# Sequential Redesign of a Minibinder against a RelE/StbE-Family Toxin

The target is an addiction module toxin of the RelE/StbE family from Pseudomonadota, possibly one domain of a longer protein. Toxins of the RelE family are best known for cutting messenger RNA on the ribosome. The binder is an 81-residue minibinder built from three helices. Every structure and every outcome described here is computed; nothing has been measured.

Target sequence: MRLRWTRPALRDLSDIHAYIAERDTAAALRVIRLLRAQADGLAVHSHMGREGLVEGARELVVPGLPFLIAYRVTEEFVDILALRHGARLWPGRLPAT

Starting binder sequence: DEEELETLLILFPIYIAENFPDLIPFDEDESDEEIIEIFKEKFKKHPKEIKKVLKKYFKKFGLSEELYNKFIKYIEKLIKQ

The two are predicted to dock like this:
């Protein structure tokens, strides 16, 4: 399958880069490379993520980082729809310990 | 390395499009591939103007002049292919 980044997802990517780069320029690029690599892996293993809250969308929790990749799978494409960070990854309440 | 340069090629056309729409105008529906092609076309036609904007962003994000020069050379190679 072919991978595509939607414009909203590219905006999310640039926002993540800018947020991290305020503290650590090298870490910002490393995080973006990791997110890109995880997204590229979805073109090969498109059902690796879980079903998302929105019908037809899937979500991959990025290992080792507080990020989620929202994507959809069609006949020809894996479309990266959004990137989410932190508390915005979880529905309304955090899990109890 | 080449992965780092590819990462920059995804990021910087978006920074320019979002903050300098007169340089890289594009539709809300465009994908990364289309945005990169528009960027390459604009770079070919207006290299001095785009280089100035890229240099401002490299300074803003604390990226080295060495990396900037490598990125410019990388873009120039892509355009000539």
């Amino acid at each position: 399958m072919r991978l595509r980044w939607t414009r909203p997802a590219l905006r999310d990517l640039s926002d993540i880069h800018a947020y991290i780069a305020e503290r650590d320029t090298a870490a910002a690029l490393r995080v973006i490379r990791l997110l890109r690599a995880q997204a590229d892996g979805l073109a090969v293993h498109s059902h690796m993520g879980r079903e998302g809250l929105v019908e037809g969308a899937r979500e991959l929790v990025v290992p080792g980082l507080p990020f989620l990749i929202a994507y959809r799978v069609t006949e020809e494409f894996v479309d990266i729809l959004a990137l989410r960070h932190g508390a915005r990854l979880w529905p309304g309440r955090l899990p109890a310990t | 390395d080449e992965e780092e340069l590819e990462t920059l090629l995804i990021l910087f056309p978006i920074y320019i499009a979002e903050n300098f729409p007169d340089l890289i105008p594009f539709d809300e529906d465009e994908s990364d591939e289309e945005i990169i092609e528009i960027f390459k076309e604009k770079f070919k036609k207006h290299p001095k103007e785009i280089k100035k904007v890229l240099k401002k962003y490299f300074k803003k994000f604390g990226l080295s002049e060495e990396l900037y020069n490598k990125f410019i050379k990388y873009i120039e190679k892509l355009i000539k292919q």

The site combines helices and strands of the target. It is rich in positive charge, with Arg7, Arg11, Arg33 and Arg36 on helices and Arg2, Arg4 and Arg72 on strands. Between these lie less polar surfaces: Leu10, Leu13, Ala18, Ala21, Leu29 and Ile32 on the helices, and Trp5 on a strand.

In the starting model, binder acids answer much of this charge. Asp1 and Glu3 form salt bridges with Arg33, Glu6 with Arg36, and Glu18 with Arg7 and Arg11. Binder Leu8, Leu11 and Phe61 cover the less polar helical surface, while Asp32 meets Trp5. Each trial below is compared with the parent sequence, meaning the best design up to that point.

## 1. Trial 1: T7E

Thr7, on binder helix 1, lies against target Ile32 and Arg33 and hydrogen-bonds to Arg36. The substitution puts a longer, acidic side chain there.

The variant ranks far worse, and the parent sequence stands. The model gives no reliable placement for Glu7. An acid might be expected to suit the nearby arginines, so charge does not explain the result; a poorer fit beside nonpolar Ile32 is one possible reason.

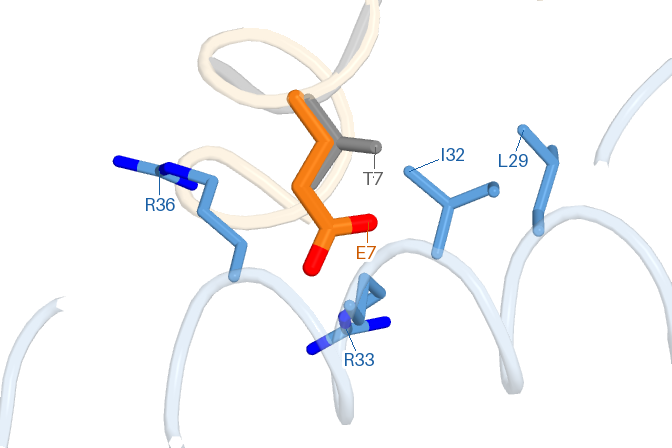
Close-up of T7E laid onto the earlier design's pose, with the old side chain gray, the new one orange and target residues Leu29, Ile32, Arg33 and Arg36 blue. Dashes in these pictures mark polar contacts in a single prediction; the discussion ignores those that don't recur across predictions.

## 2. Trial 2: L11A/F61R

Leu11, on helix 1, contacts target Leu13, Ser14, His17 and Ile32. Phe61, on helix 3, covers His17, Ala18 and Ala21, and its backbone hydrogen-bonds to Thr25.

The pair is strongly disfavored by the calculation, and the parent sequence is retained. Neither new residue has a dependable modelled position. Together the substitutions shrink one nonpolar contact and put charge into another, which probably hurts, but their effects cannot be separated.

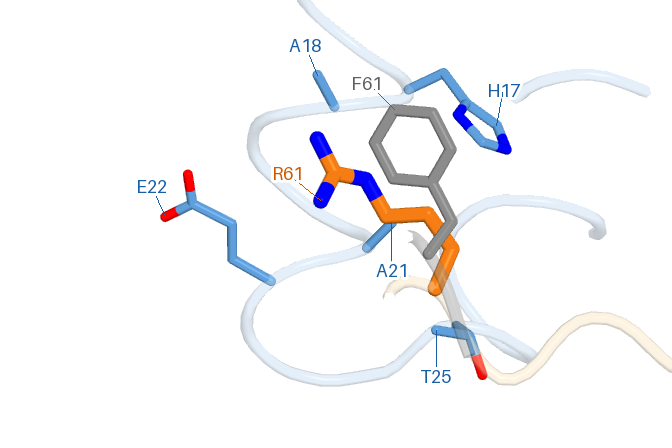
Close-up of F61R, with target residues His17, Ala18, Ala21, Glu22 and Thr25 drawn.

## 3. Trial 3: D27Q/F61S

Asp27, in the loop before helix 2, makes only marginal contact with target Arg7. Phe61 has the same contacts as before, now exchanged for a small polar side chain.

The double variant is predicted to bind far more weakly, so the parent sequence does not change. Again the interface is not modelled reliably. Serine offers much less nonpolar surface to Ala18 and Ala21, a plausible cause, although D27Q may contribute.

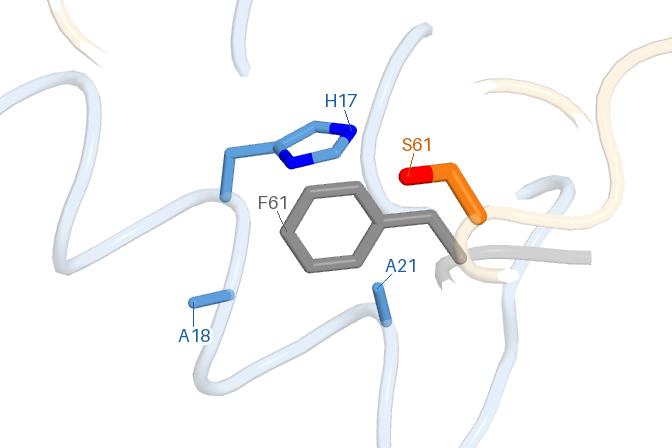
Close-up of F61S, with target residues His17, Ala18 and Ala21 drawn.

## 4. Trial 4: I14T

Ile14, on helix 1, rests against target Leu10. Threonine is similarly branched but more polar.

This variant ranks better and becomes the parent sequence. Thr14 keeps the contact with Leu10, and neighboring Glu18 gains contact with Arg11 beyond its salt bridge. Threonine evidently retains enough nonpolar surface for Leu10, but the contacts do not fully explain the improvement.

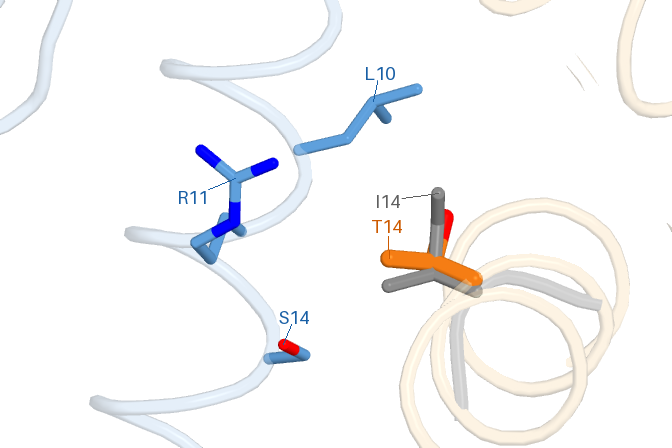
Close-up of I14T, with target residues Leu10, Arg11 and Ser14 drawn.

## 5. Trial 5: D29I/K51E

Asp29, in the loop before helix 2, has no steady target contact. Nor does Lys51, on helix 3.

The modelled interaction gets stronger, and both substitutions are carried forward. Ile29 now lies against target Arg4, Thr6 and Asp79, while Glu51 still touches nothing on the target. Nearby, Glu28 and Glu30 gain backbone-to-backbone hydrogen bonds with Arg7 and Trp5, respectively; the salt bridges from Glu6 to Arg36 and from Glu28 to Arg11 disappear. The new nonpolar contact at position 29 is the likelier source of the gain, but the pair was not split.

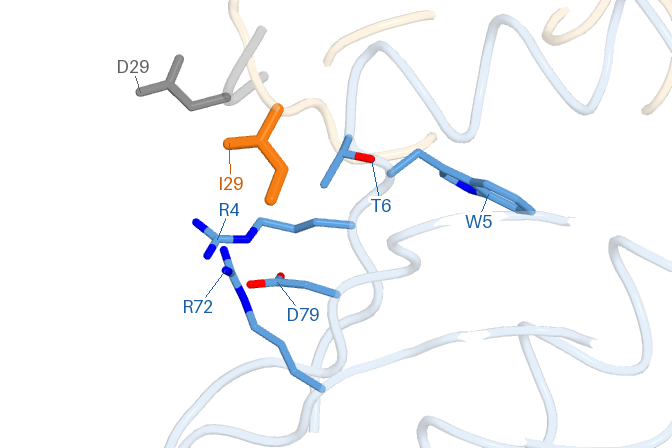
Close-up of D29I, with the old binder laid onto the new pose and target residues Arg4, Trp5, Thr6, Arg72 and Asp79 drawn.

## 6. Trial 6: E30A/F61Q

Glu30, in the loop, pairs backbone to backbone with target Trp5. Phe61 retains its contacts with His17, Ala18 and Ala21 and its backbone hydrogen bond to Thr25.

The calculation ranks this pair far worse; neither substitution is kept. Ala30 preserves the Trp5 hydrogen bond, as expected for a contact that does not use the side chain. Gln61 hydrogen-bonds to His17 but loses Ala21 and Thr25, and Leu11 and Tyr15 lose contacts with Ser14. Exchanging an aromatic ring for a polar chain may account for part of the loss.

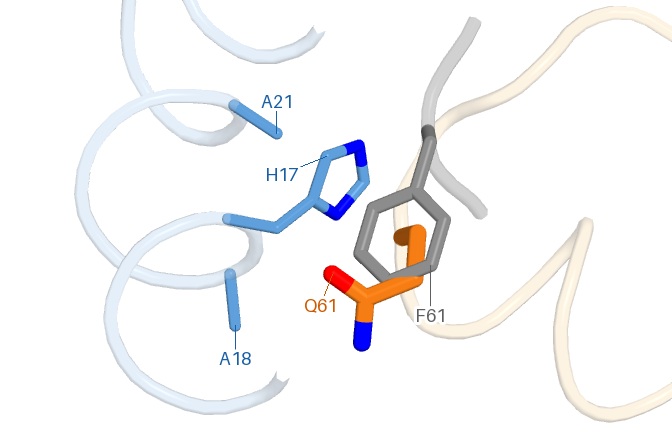
Close-up of F61Q, with target residues His17, Ala18 and Ala21 drawn.

## 7. Trial 7: D1N/F61W

Asp1, at the start of the binder, is only loosely near target Arg33. At position 61, one aromatic residue replaces another, larger one.

The variant is heavily disfavored, leaving the parent sequence as it was. Asn1 has no steady contact. Trp61 still covers His17, Ala18 and Ala21, but the backbone hydrogen bond to Thr25 is gone. Aromatic character alone therefore seems insufficient at 61; the extra bulk of tryptophan may disturb the fit, though D1N also removes a negative charge.

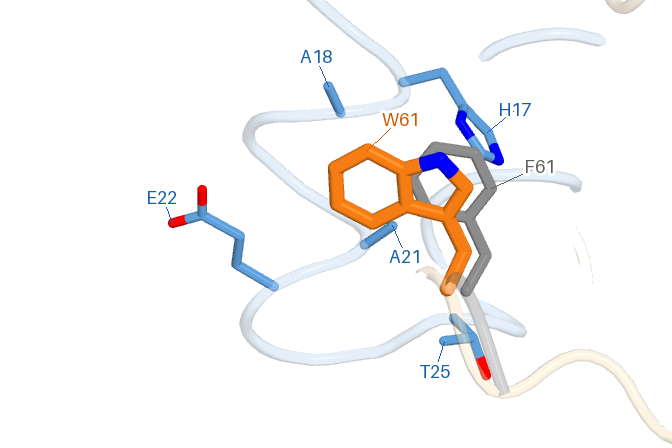
Close-up of F61W, with target residues His17, Ala18, Ala21, Glu22 and Thr25 drawn.

## 8. Trial 8: D32E

Asp32, near the start of helix 2, hydrogen-bonds to target Trp5 and forms a salt bridge with Arg36, despite sitting close to the like-charged Asp40. Glutamate keeps the charge and lengthens the side chain.

Alone, this substitution ranks far worse and is not adopted. Glu32 contacts Trp5 and Leu10 but no longer bridges Arg36. Leu8 also loses Leu29, and Glu28 its hydrogen bond with Arg7. The lost charge pairing is a reasonable explanation.

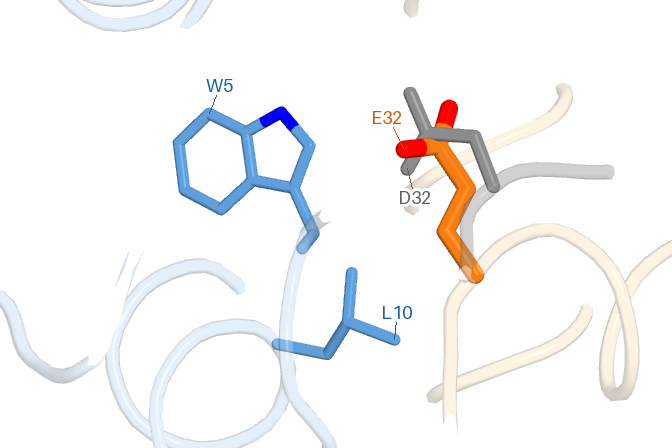
Close-up of D32E, with the old binder laid onto the new pose and target residues Trp5 and Leu10 drawn.

## 9. Trial 9: T7R/G62L

Thr7 lies against target Ile32 and Arg33. Gly62, in the loop after helix 3, comes only marginally near Thr25.

Predicted binding is far weaker, and the parent sequence remains in place. No trustworthy arrangement emerges for either new residue. Arg7 would bring positive charge towards Arg33, which should be unfavorable, but the added bulk of Leu62 could matter as well.

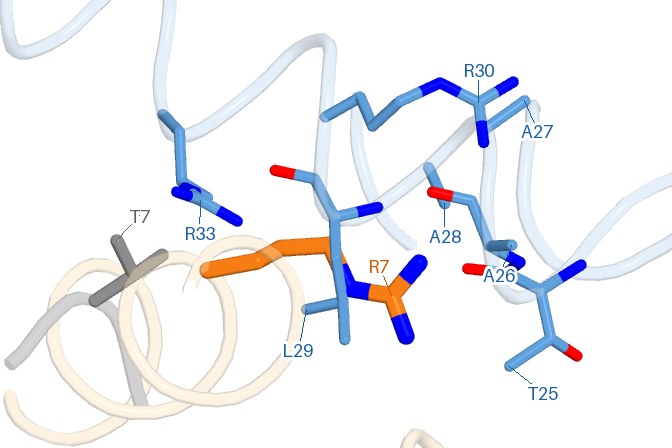
Close-up of T7R laid onto the earlier design's pose, with target residues Thr25, Ala26, Ala27, Ala28, Leu29, Arg30 and Arg33 drawn.

## 10. Trial 10: I29R/D32K

Ile29 touches target Arg4, Thr6 and Asp79. Asp32 hydrogen-bonds to Trp5 and bridges Arg36. Both positions receive a basic side chain.

The result is a far worse rank, and the parent sequence persists. Arg29 gains a salt bridge with Asp79, and Lys32 one with Asp40, yet each also sits close to a target arginine: Arg4 and Arg36, respectively. Added positive charge on an already basic surface probably outweighs the new pairings.

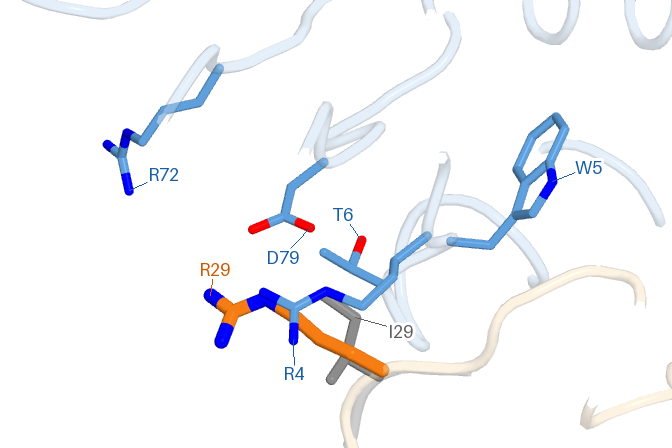
Close-up of I29R, with target residues Arg4, Trp5, Thr6, Arg72 and Asp79 drawn.

## 11. Trial 11: E6D/D32E

Glu6, on helix 1, has only a marginal contact with target Arg36. Asp32 holds its hydrogen bond to Trp5 and salt bridge with Arg36.

This combination, too, is strongly disfavored, and it is dropped. Asp6 stays at the margin of Arg36. Glu32 keeps Trp5 but loses the Arg36 bridge, as in Trial 8, and Ile29 loses Arg4 and Thr6. Loss of charge pairing at 32 again fits the outcome, with any share from E6D unresolved.

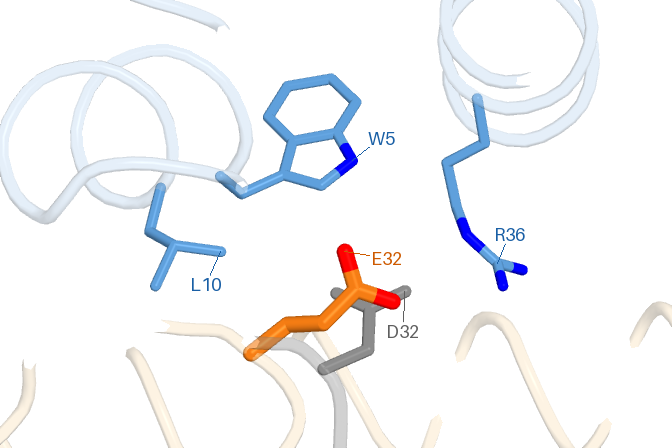
Close-up of D32E, with the old binder laid onto the new pose and target residues Trp5, Leu10 and Arg36 drawn.

## 12. Trial 12: F26V/E30R

Phe26, in the loop, lies against target Arg7 and Leu10, with a backbone hydrogen bond to Arg7. Glu30 pairs with Trp5 through its backbone.

The model is predicted to bind much more weakly, so the parent sequence is unchanged. Neither replacement is placed with confidence. Valine offers less surface than phenylalanine, while arginine adds positive charge near a basic site; either could be responsible.

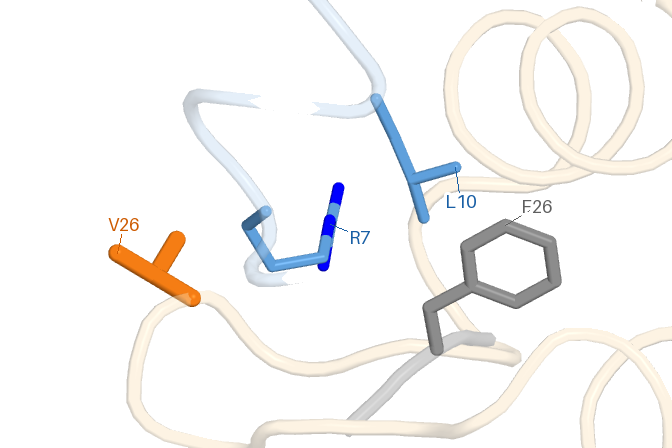
Close-up of F26V laid onto the earlier design's pose, with target residues Arg7 and Leu10 drawn.

## 13. Trial 13: L8I/L11F

Both residues are on helix 1. Leu8 contacts target Leu29, and Leu11 contacts Ser14 and His17. Both replacements remain nonpolar.

Even so, the pair ranks far worse and is set aside. Its binding arrangement is not resolved reliably. Since nonpolar character is preserved, side-chain shape or size is the likelier problem, but this trial cannot say at which position.

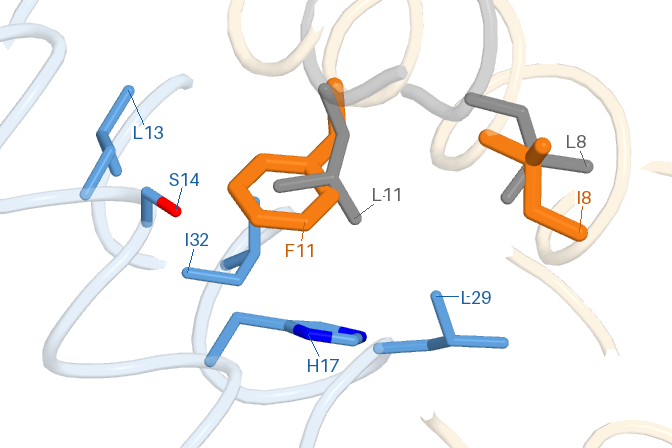
Close-up of L8I and L11F, with target residues Leu13, Ser14, His17, Leu29 and Ile32 drawn.

## 14. Trial 14: L8I

Here the substitution at Leu8, which touches target Leu29, is tested by itself.

It ranks far worse on its own, and leucine stays in the parent sequence. Ile8 has no dependable placement. Leucine and isoleucine are equal in size and similarly nonpolar, so the difference in branching is the probable cause. L8I is thus enough to produce a large loss, while the effect of L11F remains unknown.

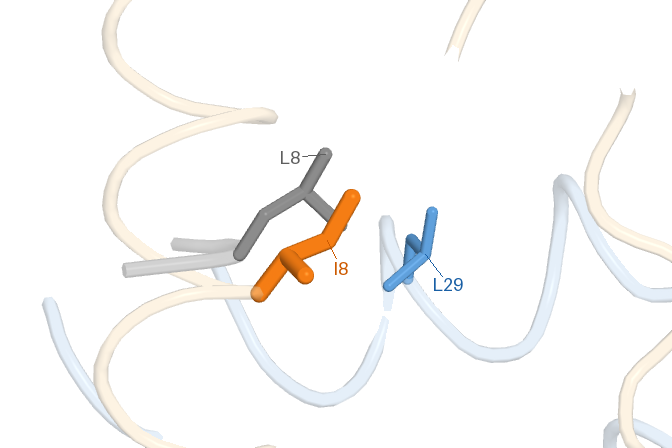
Close-up of L8I, with target residue Leu29 drawn.

## 15. Trial 15: L8F/E28D

Leu8 again faces target Leu29, this time giving way to a larger aromatic side chain. Glu28, in the loop, pairs backbone to backbone with Arg7 and is shortened to aspartate.

The calculation strongly disfavors the pair, and neither change is carried forward. The model does not settle either residue. Phenylalanine may be too bulky for the place leucine occupies, but E28D is not tested separately.

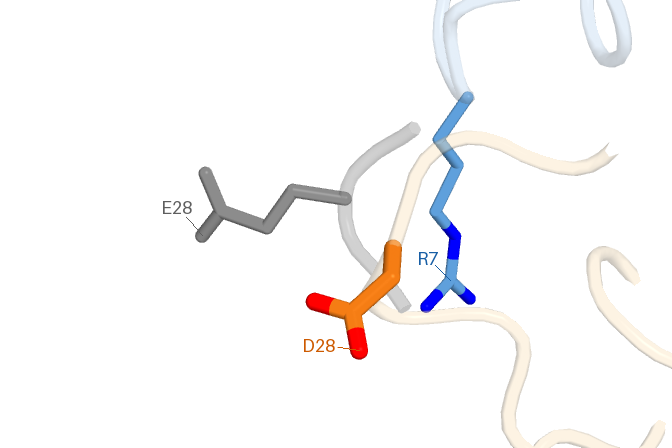
Close-up of E28D, with target residue Arg7 drawn.

## 16. Trial 16: E30A/D32E

Glu30 pairs with target Trp5 through its backbone. Asp32 hydrogen-bonds to Trp5 and bridges Arg36, close to Asp40. Both substitutions have appeared before, but not together.

The pair ranks better and becomes the new parent sequence. Ala30 keeps the backbone pairing, and Glu32 this time retains both the Trp5 hydrogen bond and the Arg36 salt bridge, still near Asp40. Thr7 also gains contact with Arg36, and Glu28 with Arg7. Retaining the Arg36 bridge is consistent with the improvement. Compared with Trial 8, E30A makes the difference, although the contacts do not show how.

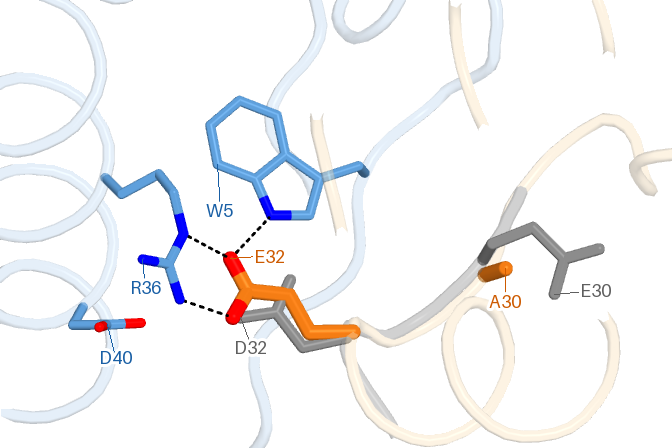
Close-up of E30A and D32E, with target residues Trp5, Arg36 and Asp40 drawn.

## The final design

The last parent sequence is the overall best. It carries I14T, D29I, E30A, D32E and K51E, ranks far better than the starting design, and has a confidently predicted interface.

Final binder sequence: DEEELETLLILFPTYIAENFPDLIPFDEIASEEEIIEIFKEKFKKHPKEIEKVLKKYFKKFGLSEELYNKFIKYIEKLIKQ

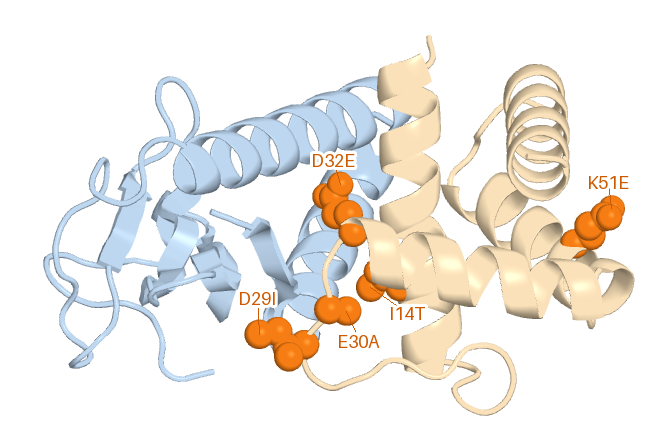
The whole final complex, with the target pale blue, the binder pale orange and the side chains that differ from the start shown as orange spheres.

## What this target wants from a binder

The predictions favor a binder that matches nonpolar patches closely and sets acids against the surrounding arginines. Position 8 calls for leucine against target Leu29: isoleucine alone is costly, and phenylalanine fails in a pair. Position 61 favors phenylalanine over His17, Ala18 and Ala21; arginine, serine, glutamine and tryptophan all accompany large losses, though always beside another substitution. Leu11 and Phe26 also appear worth keeping, with the same reservation.

Position 7 favors small, uncharged threonine, since glutamate alone and arginine in a pair both do badly. Position 14 accepts threonine against Leu10. At 29, isoleucine is the better choice in the combinations tried, touching Arg4, Thr6 and Asp79.

Position 32 needs an acid that reaches both Trp5 and Arg36. Aspartate does so in the parent sequence; glutamate does so only alongside alanine at 30, whose own contact runs through the backbone. In the final model, Asp1 and Glu3 meet Arg33, and Glu18 meets Arg7 and Arg11, so these acids are sensible to preserve, although only Asp1 was varied, and never alone.

What to avoid is extra positive charge facing the arginines, polar replacements in the nonpolar patches, and the assumption that similar side chains are interchangeable. The two outcomes of D32E add a final caution: a substitution should be judged in the sequence that surrounds it.